# Mutations in a minibinder against a DUF3597 domain

The surface that this binder covers is largely helical, with a leucine-rich patch among charged and polar side chains. It belongs to a DUF3597 domain-containing protein from Pseudomonadota, and the sequence shown may be a single domain. All structures and binding outcomes described here are computed, not measured.

Target sequence: MDVVGKLEDLAARHPEKLNWKTSIVDLLKLLDLDSSPQARKELAGELGCPPEKMGDSAQMNTWLHKAVLQKLAENGGNVPPELLH

Starting 94-residue minibinder: SKELRRELTQFIEAARRQMLINIILVKLGLVNGDPNSAEVKAARRKGKRDFKAMKKYANKLRRKLRKAGLKDELKELKDLEKEQDALFEEYIAQ

Predicted starting complex, target first:
Amino acid sequence: MDVVGKLEDLAARHPEKLNWKTSIVDLLKLLDLDSSPQARKELAGELGCPPEKMGDSAQMNTWLHKAVLQKLAENGGNVPPELLH
Amino acid sequence: SKELRRELTQFIEAARRQMLINIILVKLGLVNGDPNSAEVKAARRKGKRDFKAMKKYANKLRRKLRKAGLKDELKELKDLEKEQDALFEEYIAQ
């Protein structure tokens, strides 16, 4: 599955400009998933976010964005390596 | 036991991760608006396969927890299964 192509198609149709390539909040919004601070903390914990990053929302969000994209790549998504760094 | 508690925690985390990813794959398959495309069917088929595997493992873990008398852990597993059933019906089964 071409993950980037699908996300670009969604973004082009979305009424707001969502920076899904760099923002986990925007990625979750684009997918019509709960992007609230509480939902992101729960998801980060479930995906194994290091405890030292859980207390700083910027660090947690950066980690979580990468972790979601990595899991998509592991599960049959074609994700360019530059988005996994 | 500590081992069964750890096994339950790891299972809950793995089940939630796999369900999230499968929901996203179905959503991405639907981008072109054809719910009967091969891509959507493949994503739903994967989601159904993974859900069945989760239920099979949950049954095995439930037997271990019952044998050990771990009532709180049994409730956590039941709550996870209720959550997973709801997500499956909403996003995958269709």

Each variant adds one mutation to the best design so far and is compared with it.

## Arginine in place of Glu13

Binder Glu13, in the first helix, lies against target Glu46. Following mutation to arginine, the complex is predicted to be far more stable, and the change is carried forward. The arginine touches target Gly45 and Glu46, although binder Arg16 loses its salt bridge to Glu46. Removing a negative charge beside that glutamate probably helps.

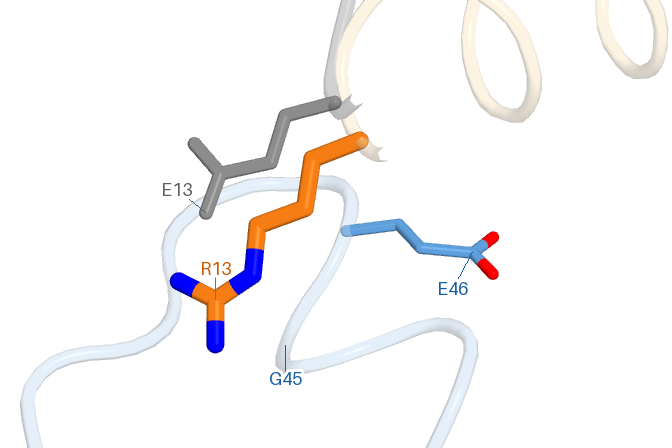
Arginine (orange) in place of binder Glu13 (gray), with target Gly45 and Glu46 (blue). The close-ups each come from a single predicted structure, whose polar contacts are dashed; the text goes by what most predictions agree on, which may be fewer bonds.

## Alanine in place of Ile21

Binder Ile21, in the first helix, contacts target Lys71, Leu72 and Asn75. Between the alanine variant and the best design so far, the predictions strongly favor the latter. The variant cannot be placed reliably on the target, perhaps because a methyl group leaves too much space unfilled.

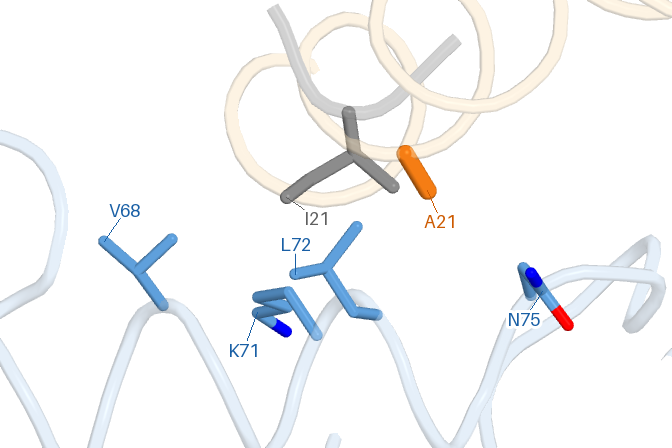
Alanine in place of binder Ile21, with target Val68, Lys71, Leu72 and Asn75.

## Aspartate in place of Val31

Binder Val31 ends the first helix, resting on target Lys6 and Leu10. The aspartate variant is expected to bind far more loosely. Its position on the target is uncertain, but pressing a carboxylate against leucine would plausibly carry a high desolvation cost.

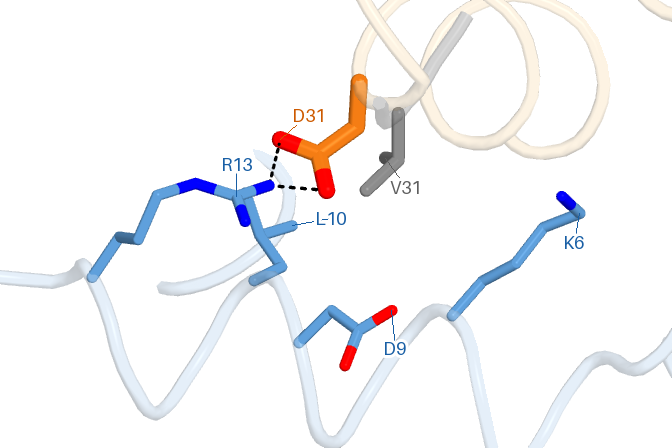
Aspartate in place of binder Val31, with target Lys6, Asp9, Leu10 and Arg13.

## Leucine in place of Lys46

From the second helix, binder Lys46 lies against target Asn75 and hydrogen-bonds to it. Introducing leucine brings a decline in predicted binding. Leucine only grazes Asn75, suggesting that lysine's reach and polar tip are useful.

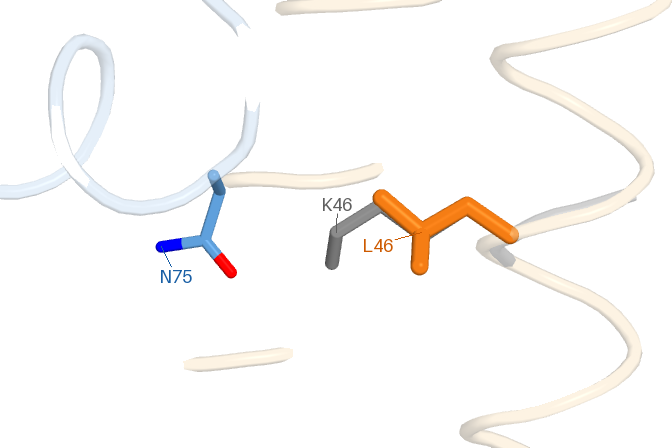
Leucine in place of binder Lys46, with target Asn75.

## Glutamate in place of Leu28

Binder Leu28, in the first helix, nestles among target Met1, Val3, Lys6, Leu7 and Leu31. Glutamate here greatly worsens modelled binding. No dependable arrangement of the complex emerges, and the likely cause is a charge entering a mostly hydrophobic pocket.

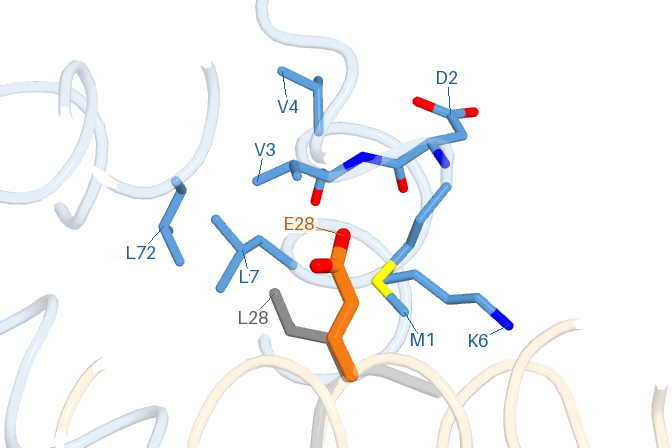
Glutamate in place of binder Leu28, overlaid on the earlier design's pose, with target Met1, Val3, Lys6, Leu7 and Leu72.

## Alanine in place of Leu25

Binder Leu25, in the first helix, meets target Leu72 and Asn75. The computed verdict on alanine is much worse binding. The model settles on no trustworthy placement, but alanine is presumably too short to cover target Leu72.

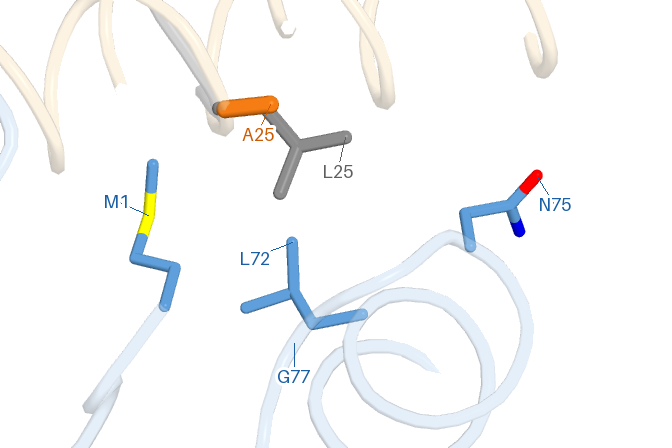
Alanine in place of binder Leu25, overlaid on the earlier design's pose, with target Met1, Leu72, Asn75 and Gly77.

## Aspartate in place of Asn32

Binder Asn32, in the loop after the first helix, just brushes target Arg13. Following mutation to aspartate, the modelled complex is more stable, and the change is kept. The aspartate forms a salt bridge with target Lys6 but also approaches the like-charged target Asp9, so the net contribution of its charge is unclear.

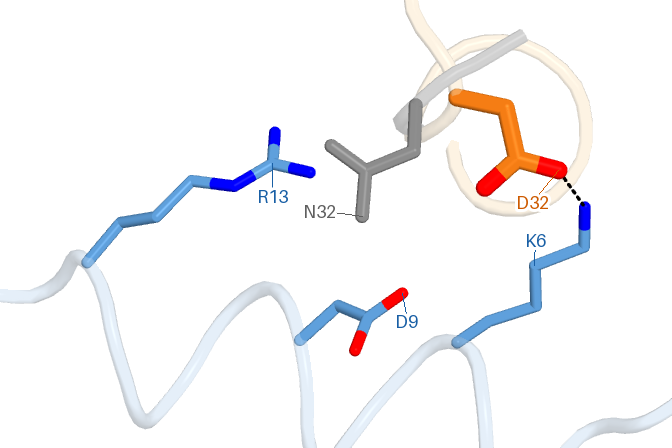
Aspartate in place of binder Asn32, with target Lys6, Asp9 and Arg13.

## Valine in place of Arg17

Binder Arg17, in the first helix, hydrogen-bonds to the backbone of target Glu46 and leans on target Leu47 and the like-charged Lys71. Of the valine variant and the best design so far, the variant is the better predicted binder, and it is carried forward. Valine fits against all three residues. Compact nonpolar packing and relief of charge repulsion may outweigh the lost hydrogen bond.

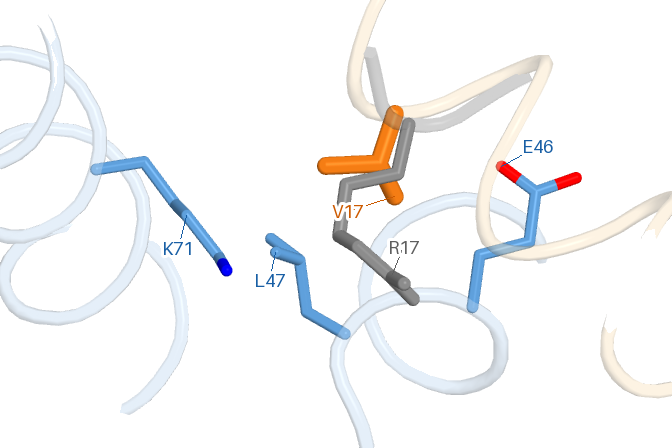
Valine in place of binder Arg17, with target Glu46, Leu47 and Lys71.

## Glutamine in place of Ile21

Binder Ile21 sits against target Lys71, Leu72 and Asn75. With glutamine, binding is expected to be much looser. Glutamine touches Lys71 and hydrogen-bonds to Asn75 but leaves Leu72. Binder Gln18 also loses its hydrogen bond to target Asn75, and binder Leu25 its contacts with target Leu72 and Asn75. Together with the alanine result, this suggests a need for both bulk and hydrophobicity.

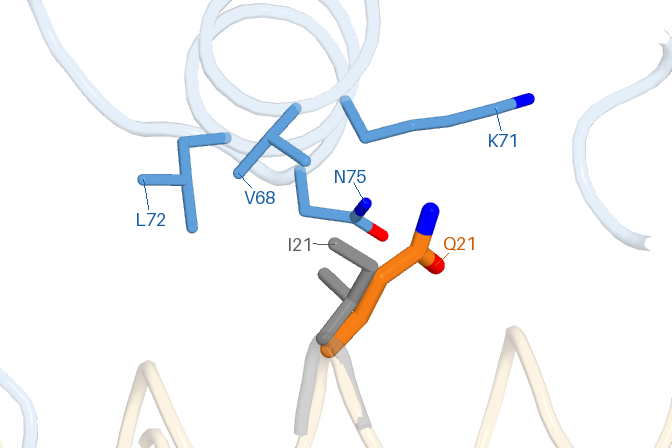
Glutamine in place of binder Ile21, with target Val68, Lys71, Leu72 and Asn75.

## Leucine in place of Glu73

Binder Glu73, in the third helix, makes no lasting contact with the target. Introducing leucine produces no appreciable shift in predicted binding, and the mutation is not kept. Leucine also stays clear of the target, which probably explains the indifference.

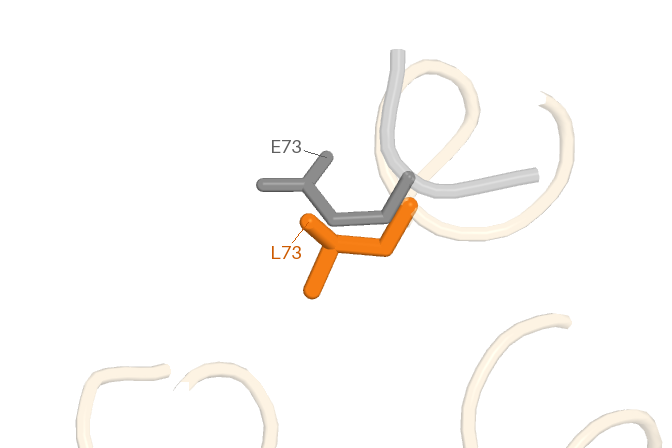
Leucine in place of binder Glu73, with no target residue near enough to draw.

## Arginine in place of Lys27

Binder Lys27, in the first helix, donates a hydrogen bond to the backbone of target Leu31. Arginine at this position worsens computed binding. It bonds to the backbones of both target Leu31 and target Asp32, so the contacts do not explain the decline.

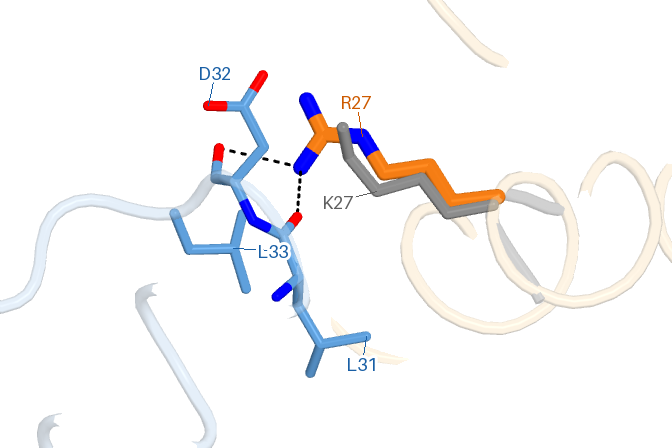
Arginine in place of binder Lys27, with target Leu31, Asp32 and Leu33.

## Tyrosine in place of Glu39

Binder Glu39, in the second helix, forms a salt bridge with target Lys6. In a word, the prediction for tyrosine is worse. The ring lies against target Met1 and Lys6, which apparently does not make up for the lost charge pair.

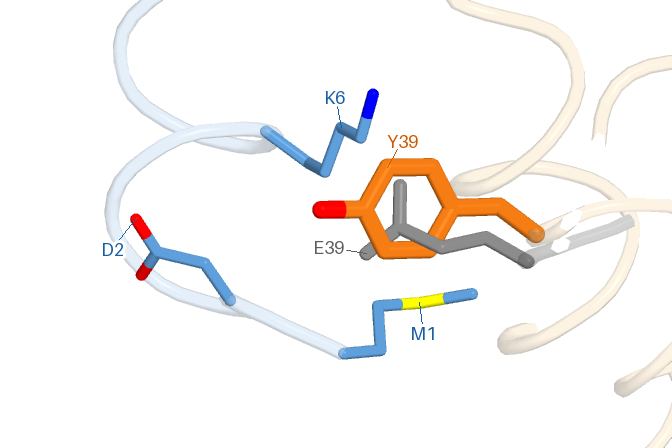
Tyrosine in place of binder Glu39, with target Met1, Asp2 and Lys6.

## Methionine in place of Gln18

Binder Gln18, in the first helix, hydrogen-bonds to target Asn75. Following mutation to methionine, the complex is predicted to be about equally stable, and glutamine stays. Methionine rests on Asn75 without that bond, which therefore seems dispensable.

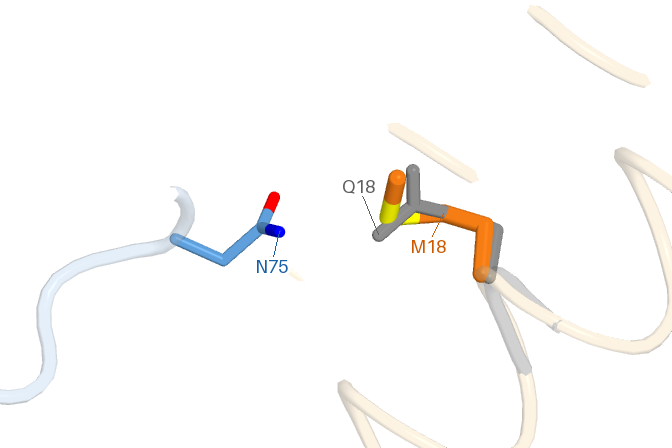
Methionine in place of binder Gln18, with target Asn75.

## Glycine in place of Asp32

Binder Asp32 pairs with target Lys6 and lies near target Asp9. Of the glycine variant and the best design so far, neither is clearly the better predicted binder, so aspartate remains. Glycine scarcely reaches Lys6. The earlier gain may thus owe more to removing asparagine, or to loop geometry, than to the salt bridge.

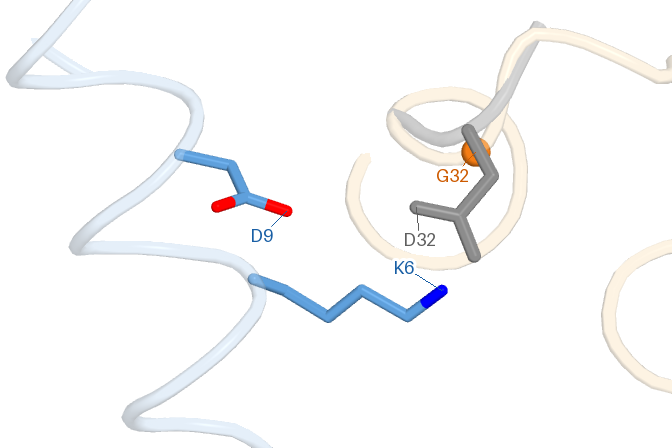
Glycine in place of binder Asp32, with target Lys6 and Asp9.

## Phenylalanine in place of Arg16

Binder Arg16, in the first helix, lies along target Glu46 and, in the best design so far, again forms a salt bridge with it. The phenylalanine variant is expected to bind far more weakly. The ring still touches Glu46 but cannot pair with its charge, and binder Leu20 loses contact with target Leu33. Both losses may contribute.

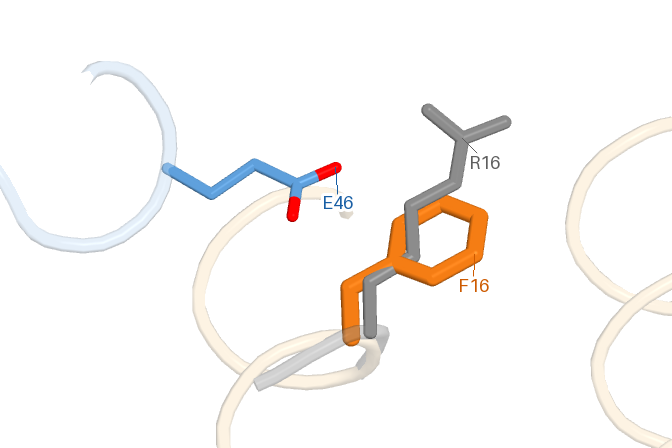
Phenylalanine in place of binder Arg16, with target Glu46.

## Asparagine in place of Gln18

Binder Gln18 holds its hydrogen bond to target Asn75. Introducing the shorter asparagine leaves modelled binding about the same, and the mutation is not adopted. Asparagine has no persistent partner on the target, again suggesting that this bond contributes little.

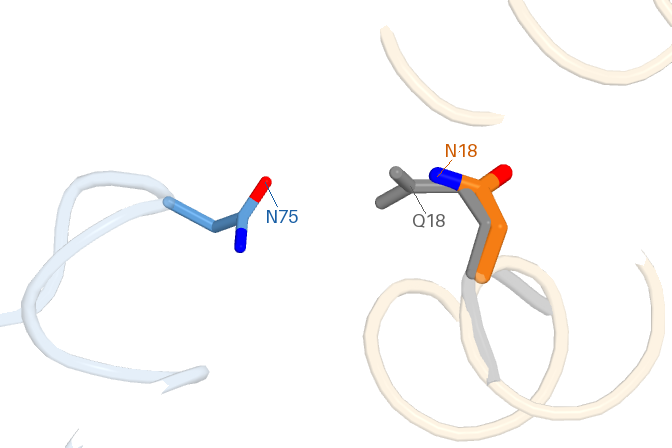
Asparagine in place of binder Gln18, with target Asn75.

## Proline in place of Leu20

Binder Leu20, within the first helix, presses on target Leu33 and Leu43. Proline here weakens predicted binding. It maintains neither contact and, lacking a backbone amide hydrogen, may also distort the helix.

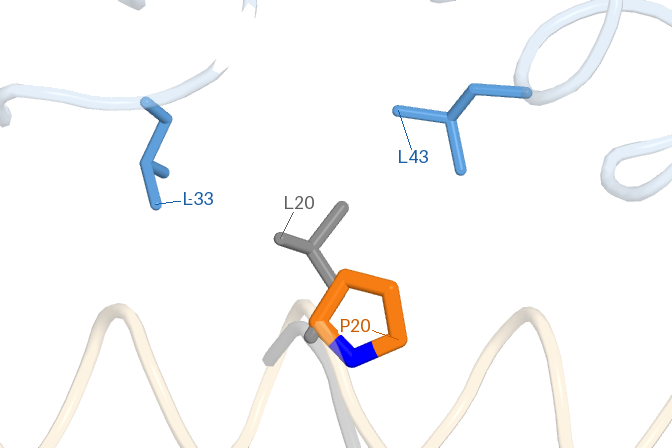
Proline in place of binder Leu20, with target Leu33 and Leu43.

## Histidine in place of Val17

Binder Val17 touches target Glu46, Leu47 and Lys71. Put briefly, the prediction for histidine is far worse. Histidine retains only Leu47 and Lys71, while binder Arg13 parts from target Glu46 and binder Leu20 from target Leu33. Like arginine, it is larger and more polar than valine, and its rigid ring may displace the helix.

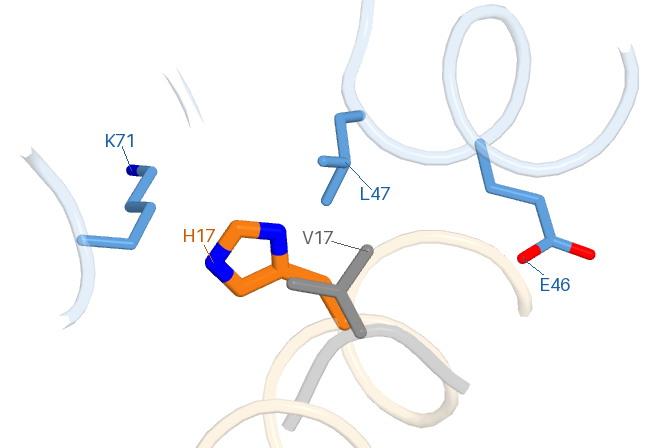
Histidine in place of binder Val17, with target Glu46, Leu47 and Lys71.

## The resulting design

The best design overall carries arginine in place of Glu13, valine in place of Arg17 and aspartate in place of Asn32. It is predicted to bind far better than the starting design, and its interface is modelled with confidence.

Final sequence: SKELRRELTQFIRAARVQMLINIILVKLGLVDGDPNSAEVKAARRKGKRDFKAMKKYANKLRRKLRKAGLKDELKELKDLEKEQDALFEEYIAQ

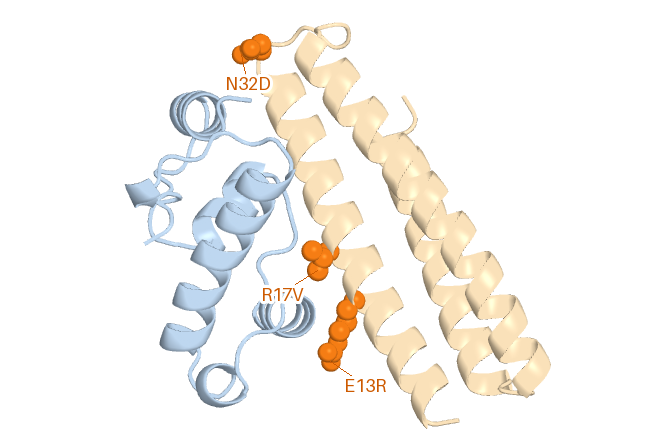
The whole final complex, with the target pale blue, the binder pale orange and side chains that differ from the start as orange spheres.

## What the predictions favor

The predictions favor a hydrophobic face on the binder's first helix, with compact valines at positions 17 and 31 and larger aliphatic side chains at Leu20, Ile21, Leu25 and Leu28. Binder Ile24 joins this face against target Leu31, Leu33 and Leu72, although no variant tests it.

Around that face, they favor binder arginines at 13 and 16 beside target Glu46, glutamate at 39 opposite target Lys6, and lysines at 27 and 46 to reach the target's Leu31 backbone and Asn75, respectively. Binder position 32 accepts aspartate or glycine, and positions 18 and 73 tolerate the replacements tried.

The changes to avoid, by these predictions, are trimming the hydrophobic face to alanine, placing charged or polar side chains or proline within it, and exchanging the salt bridges of binder Arg16 and Glu39 for aromatic contacts.